Redesigning a minibinder for the acetyltransferase-like protein HPA2

The surface in question on HPA2, a histone acetyltransferase-like protein from Neisseriales, takes in several beta strands, the end of a helix and some nearby loops. It mixes hydrophobic side chains with arginines and runs out to the end of the chain. The binder was a 65-residue miniprotein.

The target sequence: MTSCTLRPATPDDLTAIHGLIMEHGPNQWNWLPEDGVASTLDELRTGLAGAVVADNGQRLLGALVYRQEDHFPHLRPHDVAPAQCGFLVEAVVSREAAGQGLGTRLMQAACDALATRGITWITADRHEENAASAGMMRRAGLVLVSTFDDPERRPHGSRRTSVCAVRL

The starting binder: VVVRIPSRDDARASALWREYLREHPDLADDVVPTMILEGDQVTMEFVVPAGRALDFEEFARERGF

All structures and effects described here came from computation, and none from experiment. Each step made one substitution in the best design so far, called the template, and was compared with it. The first template was the starting binder, which could not be placed on the target with confidence.

The first step, M44V, was predicted to be deleterious. It replaced a flexible methionine in the binder's third strand with a shorter, branched side chain. Valine generally suits strands, but the binder lacked a reliable position both before and after, so no contact could explain the loss.

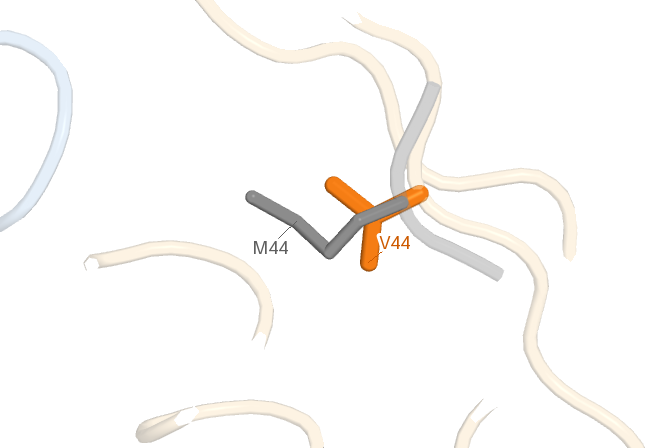
M44V with the old binder laid onto the new pose and no target residue close enough to draw; in the close-ups, the old side chain is gray, the new one orange and target residues blue. Dashes in these pictures mark polar contacts in a single prediction; only those that persist from model to model count as bonds in the text.

M44I, at the same position, also gave a poorer predicted binder. Isoleucine is closer to methionine in size, though still branched near the backbone. The docking remained uncertain, and methionine stayed in the template.

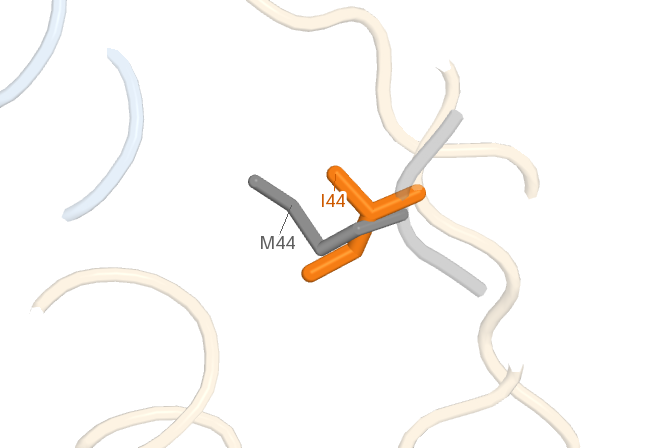
M44I with the old binder laid onto the new pose, and no target residue near enough to show.

R18D was predicted to bind more weakly. This substitution turned a positive charge in the binder's first helix into a negative one. That might seem a good match for a surface bearing arginines, but neither version settled into a dependable pose, and the cause of the loss was unclear.

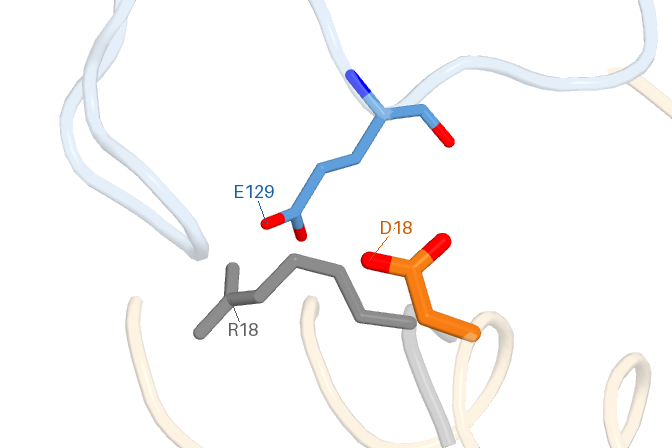
R18D and target E129, with the old binder laid onto the new pose.

A11K produced a large predicted gain. With alanine at this position in the first helix, the binder had no trustworthy placement. With lysine it docked, and the new side chain lay against target R167 and L168, the last two residues of the chain. A lysine beside an arginine looks unpromising by charge alone, but both have long hydrocarbon stems, and lysine's can also rest on a leucine. That extra reach probably helped to locate the helix. A11K became the template.

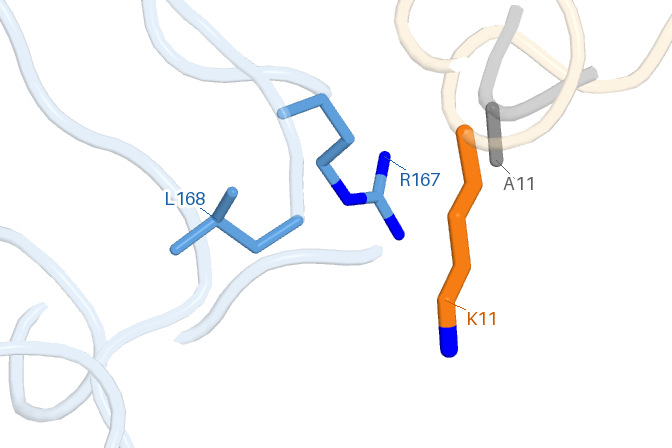
A11K with target R167 and L168.

T34V was expected to be a weaker binder. The threonine, in the binder's second strand, had rested against target L144. Valine has almost the same shape, with a methyl in place of the hydroxyl, yet the binder adopted a different pose in which V34 only grazed target T5 and L6. Making this position greasier did not preserve its contact with the leucine, although the rearrangement made the hydroxyl's own role hard to judge.

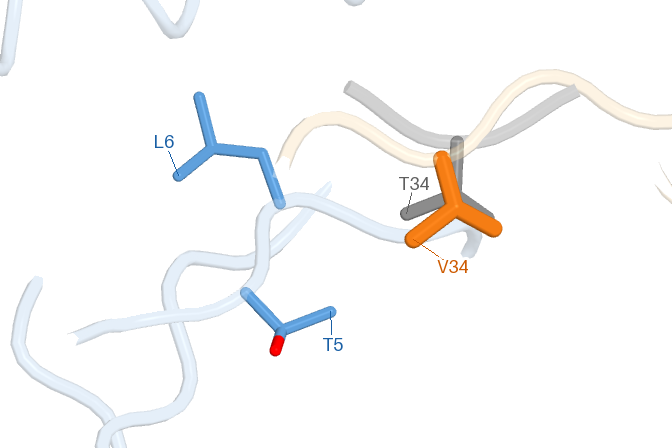
T34V and target T5 and L6, with the old binder laid onto the new pose.

A28V led to a predicted loss. The backbone of this binder loop residue formed a hydrogen bond to target R138 in both versions, and valine added side-chain contact with target R139. The contacts therefore did not account for the result. A branched residue may have suited the loop less well, and the added contact was not enough to make a better design.

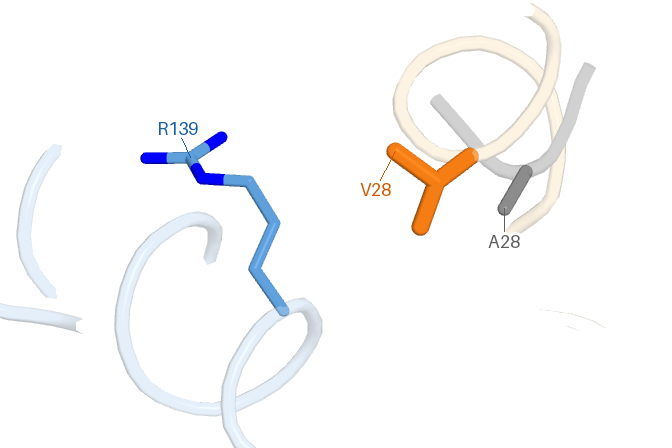
A28V beside target R139.

K11M was predicted to bind much more weakly. The lysine's contacts with target R167 and L168 gave way to a complex that could no longer be modelled with confidence. Methionine is also long and unbranched, so length alone did not seem to be enough. Since neither alanine nor methionine supported a clear pose, lysine's charged, polar tip probably mattered along with its stem.

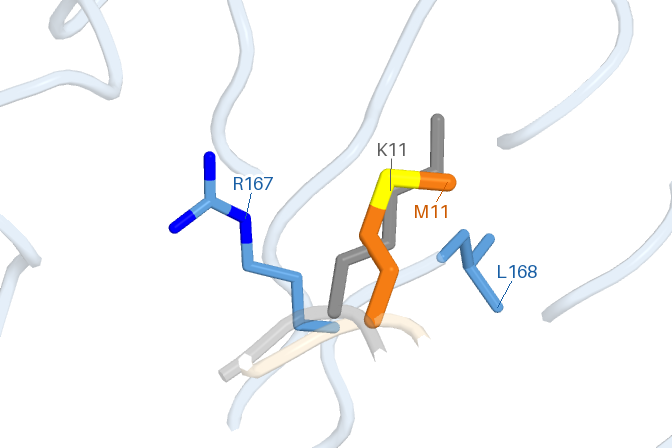
K11M with target R167 and L168.

L21V made a poorer predicted binder. Both residues, on the binder's first helix, leaned against target R139, so the contact partner was unchanged. Leucine reaches farther and may cover the arginine's stem better, and it is also more comfortable in a helix than valine. The template kept L21.

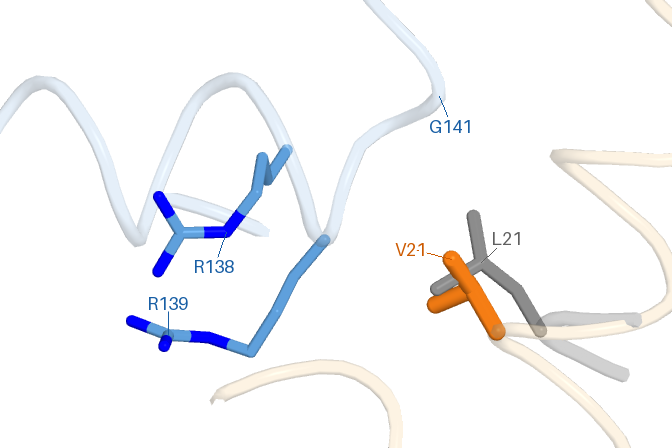
L21V with target R138, R139 and G141.

D10P was predicted to be strongly beneficial. The aspartate, in the binder's first helix, had touched target R167 and formed a salt bridge with it, but it also sat close to the like charge of target D79. Proline gave up the salt bridge, kept contact with R167 and added contact with target P77. The pose shifted, and other interactions disappeared: binder R18 lost its hydrogen bond to the backbone of target R167, binder M35 came off target W121, and binder M44 came off target V143.

Relief of the charge repulsion and a snug nonpolar fit plausibly outweighed these losses. Proline can also be well tolerated at the beginning of a helix, where its missing amide hydrogen costs little. D10P was carried forward with A11K as the new template.

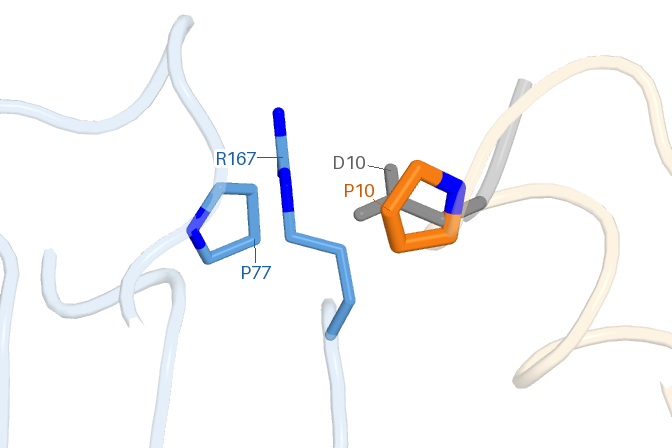
D10P with target P77 and R167.

V31H caused a large predicted loss. The valine, in the loop leading into the binder's second strand, had made only slight contact with target R138, yet the histidine variant had no reliable docking. So light a contact does not explain so large an effect. The bulkier, more polar ring may have disturbed the loop next to the arginine.

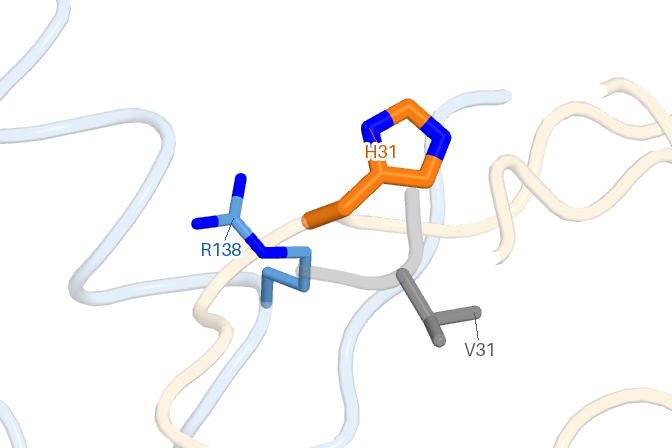
V31H and target R138, with the variant laid onto the earlier design's pose.

S14T was predicted to bind more weakly. The serine, in the binder's first helix, lay against target R167 and formed a hydrogen bond to its backbone. Threonine kept that bond, but its packing moved to target V166 as the pose shifted, and binder M44 regained contact with target V143. The extra methyl may have nudged the helix away from its better position, which suggests a site with room for only a small polar residue.

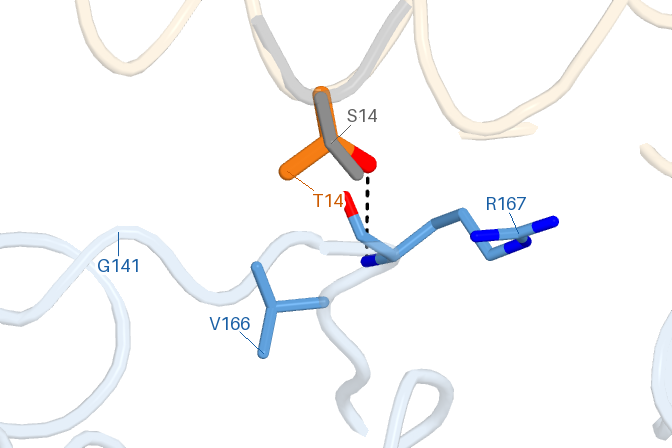
S14T with target G141, V166 and R167.

W17Y was predicted to be neutral. The tryptophan, also in the first helix, had formed a hydrogen bond to the backbone of target R138 and nestled against R138, G141 and V143. Tyrosine made no consistent contact with the target, while binder R18 picked up a contact with target A115. It is not evident from these changes why losing so well-connected a residue cost nothing appreciable. With no gain on offer, W17 remained in the template.

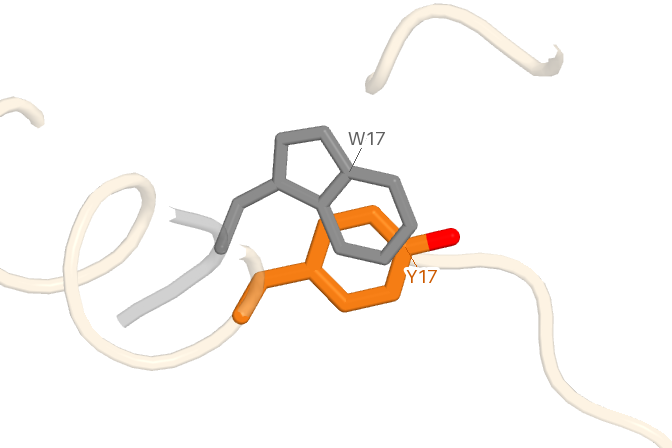
W17Y with the old binder laid onto the new pose, and no target residue close enough to draw.

M35R was expected to be a far weaker binder. The methionine, in the binder's second strand, covered target V143 and V145, while its backbone was hydrogen bonded to the backbone of target L144, as in paired beta strands. With arginine, the placement of the whole binder became uncertain. A charged group is a poor partner for two valines, and it would also have been near target R167.

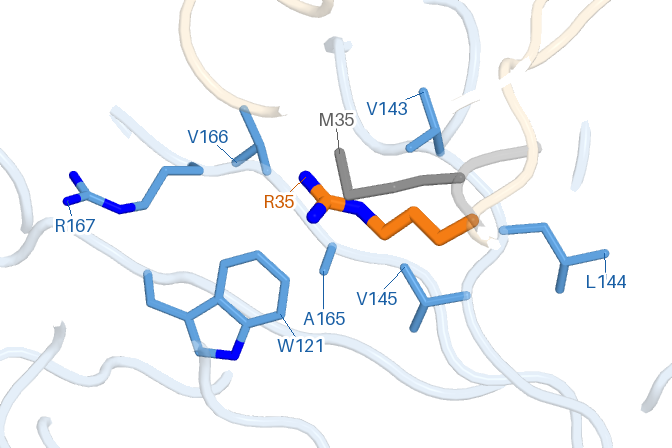
M35R and target W121, V143, L144, V145, A165, V166 and R167, with the variant laid onto the earlier design's pose.

M35A likewise gave a large predicted loss. Alanine retained the backbone hydrogen bond with target L144, but no longer reached either valine, and the pose shifted. Taken with the arginine result, this suggested that strand pairing was insufficient by itself and that the position needed a sizeable hydrophobic side chain.

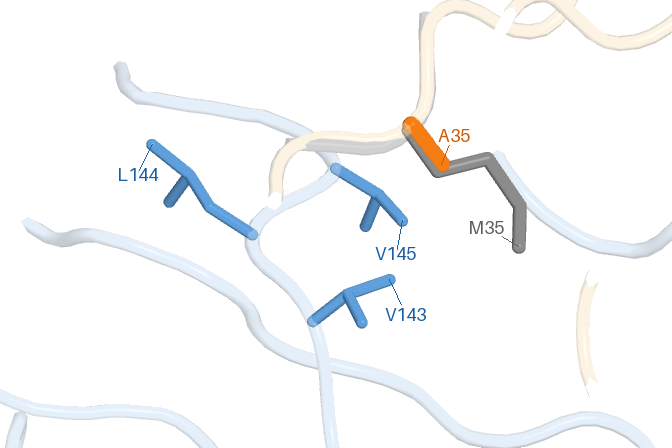
M35A with target V143, L144 and V145.

S7A was predicted to bind more tightly. Neither serine nor alanine, in the binder loop before the first helix, made lasting contact with the target. Any benefit was presumably indirect, perhaps through the shape of the loop, and the contacts offered no explanation. S7A joined D10P and A11K in the template.

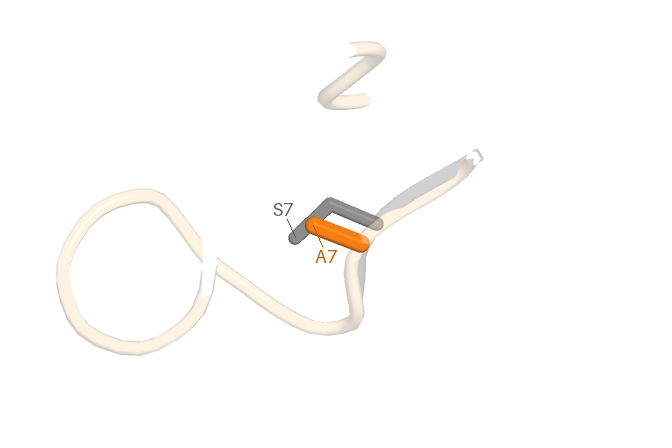
S7A, with no target residue near enough to show.

V32Q was a much poorer predicted binder. The valine, in the binder's second strand, had only brushed target R138. Glutamine instead met target P8 and A113 in a shifted pose, and binder M35 lost its contact with target V145. The valine may have mattered more for holding the strand in shape than for touching the target.

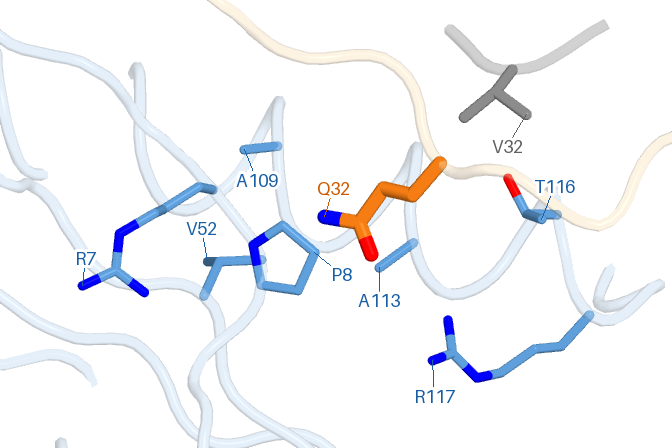
V32Q and target R7, P8, V52, A109, A113, T116 and R117, with the old binder laid onto the new pose.

P33K was predicted to be strongly deleterious. The proline, next along the same strand, had fitted against target R138 and V143, and the lysine variant could not be docked with confidence. The substitution exchanged a compact, rigid, nonpolar ring for a flexible chain carrying the same charge as R138. Either the lost fit or the repulsion could have contributed.

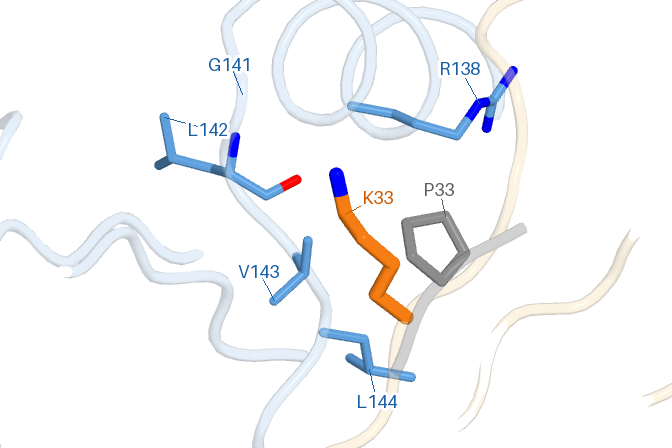
P33K and target R138, G141, L142, V143 and L144, with the variant laid onto the earlier design's pose.

M44W brought a large predicted loss. In this template the methionine, on the binder's third strand, was just in reach of target V143. Tryptophan made fuller contact with that valine, but binder D40 lost its hydrogen bond to target H78. The large ring may have displaced the neighboring loop. Valine and isoleucine had also fared worse here, though before the binder had a clear pose, so methionine's slim, flexible shape may be what the position favors.

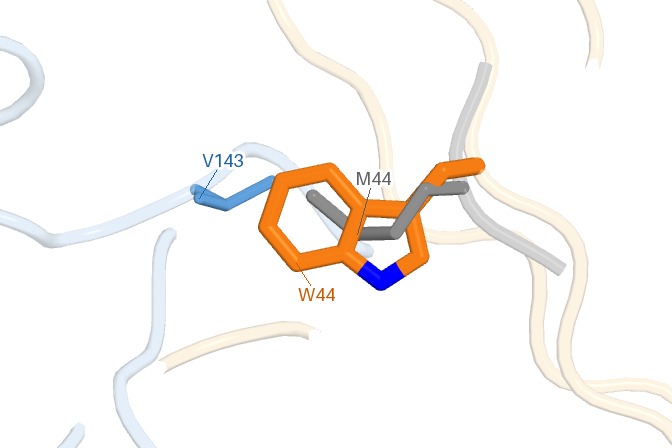
M44W beside target V143.

V32A was predicted to bind far more weakly. The valine's marginal contact with target R138 was replaced by an alanine contact with target A113, in a different pose. Both a longer polar residue and a smaller nonpolar one had thus moved the binder, consistent with a structural role for the branched, strand-favoring valine.

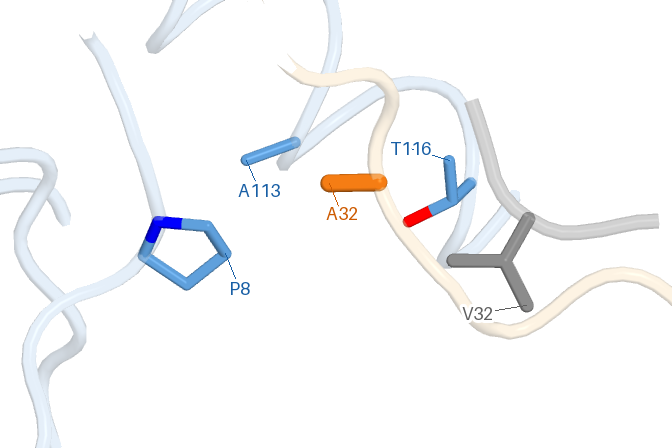
V32A and target P8, A113 and T116, with the old binder laid onto the new pose.

The best design was S7A+D10P+A11K. It was expected to be a much stronger binder than the start, and its interface was modelled with confidence.

Its sequence: VVVRIPARDPKRASALWREYLREHPDLADDVVPTMILEGDQVTMEFVVPAGRALDFEEFARERGF

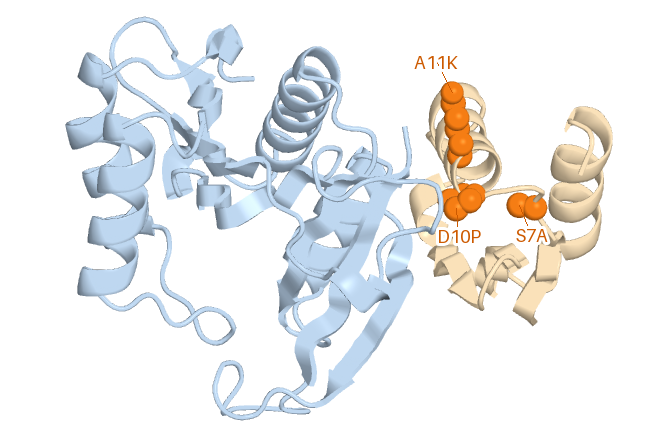
The final complex, with the target in pale blue, the binder in pale orange and the side chains that differ from the start as orange spheres.

For this target, the predictions favored a helix and a strand working together. On the binder's helix, they favored proline at 10 against target P77 and R167, lysine at 11 along R167 and L168, a small serine at 14 bonded to the R167 backbone, and leucine at 21 against R139. Binder W17 lay on target R138, G141 and V143, although tyrosine did about as well. Away from the interface, alanine was preferred to serine at binder position 7.

On the binder's strand, the predictions favored a long hydrophobic residue at 35, where methionine covered target W121, V143 and V145 in the final model and paired its backbone with L144. They also favored threonine at 34 against L144, proline at 33 against R138 and V143, and valines at 31 and 32, with the V31 backbone bonded to R138. Binder D29 formed a salt bridge with target R139, L37 rested on W121, and D40 bonded to H78, but these three positions were never varied.

The predictions disfavored an acidic residue at binder position 10 near target D79, positive charges at 33 and 35, shrinking 32 or 35, and extra bulk at 14, 28, 31 or 44. An added contact was a poor guide by itself, particularly when it came at the expense of the strand's hydrophobic fit or a hydrogen bond elsewhere.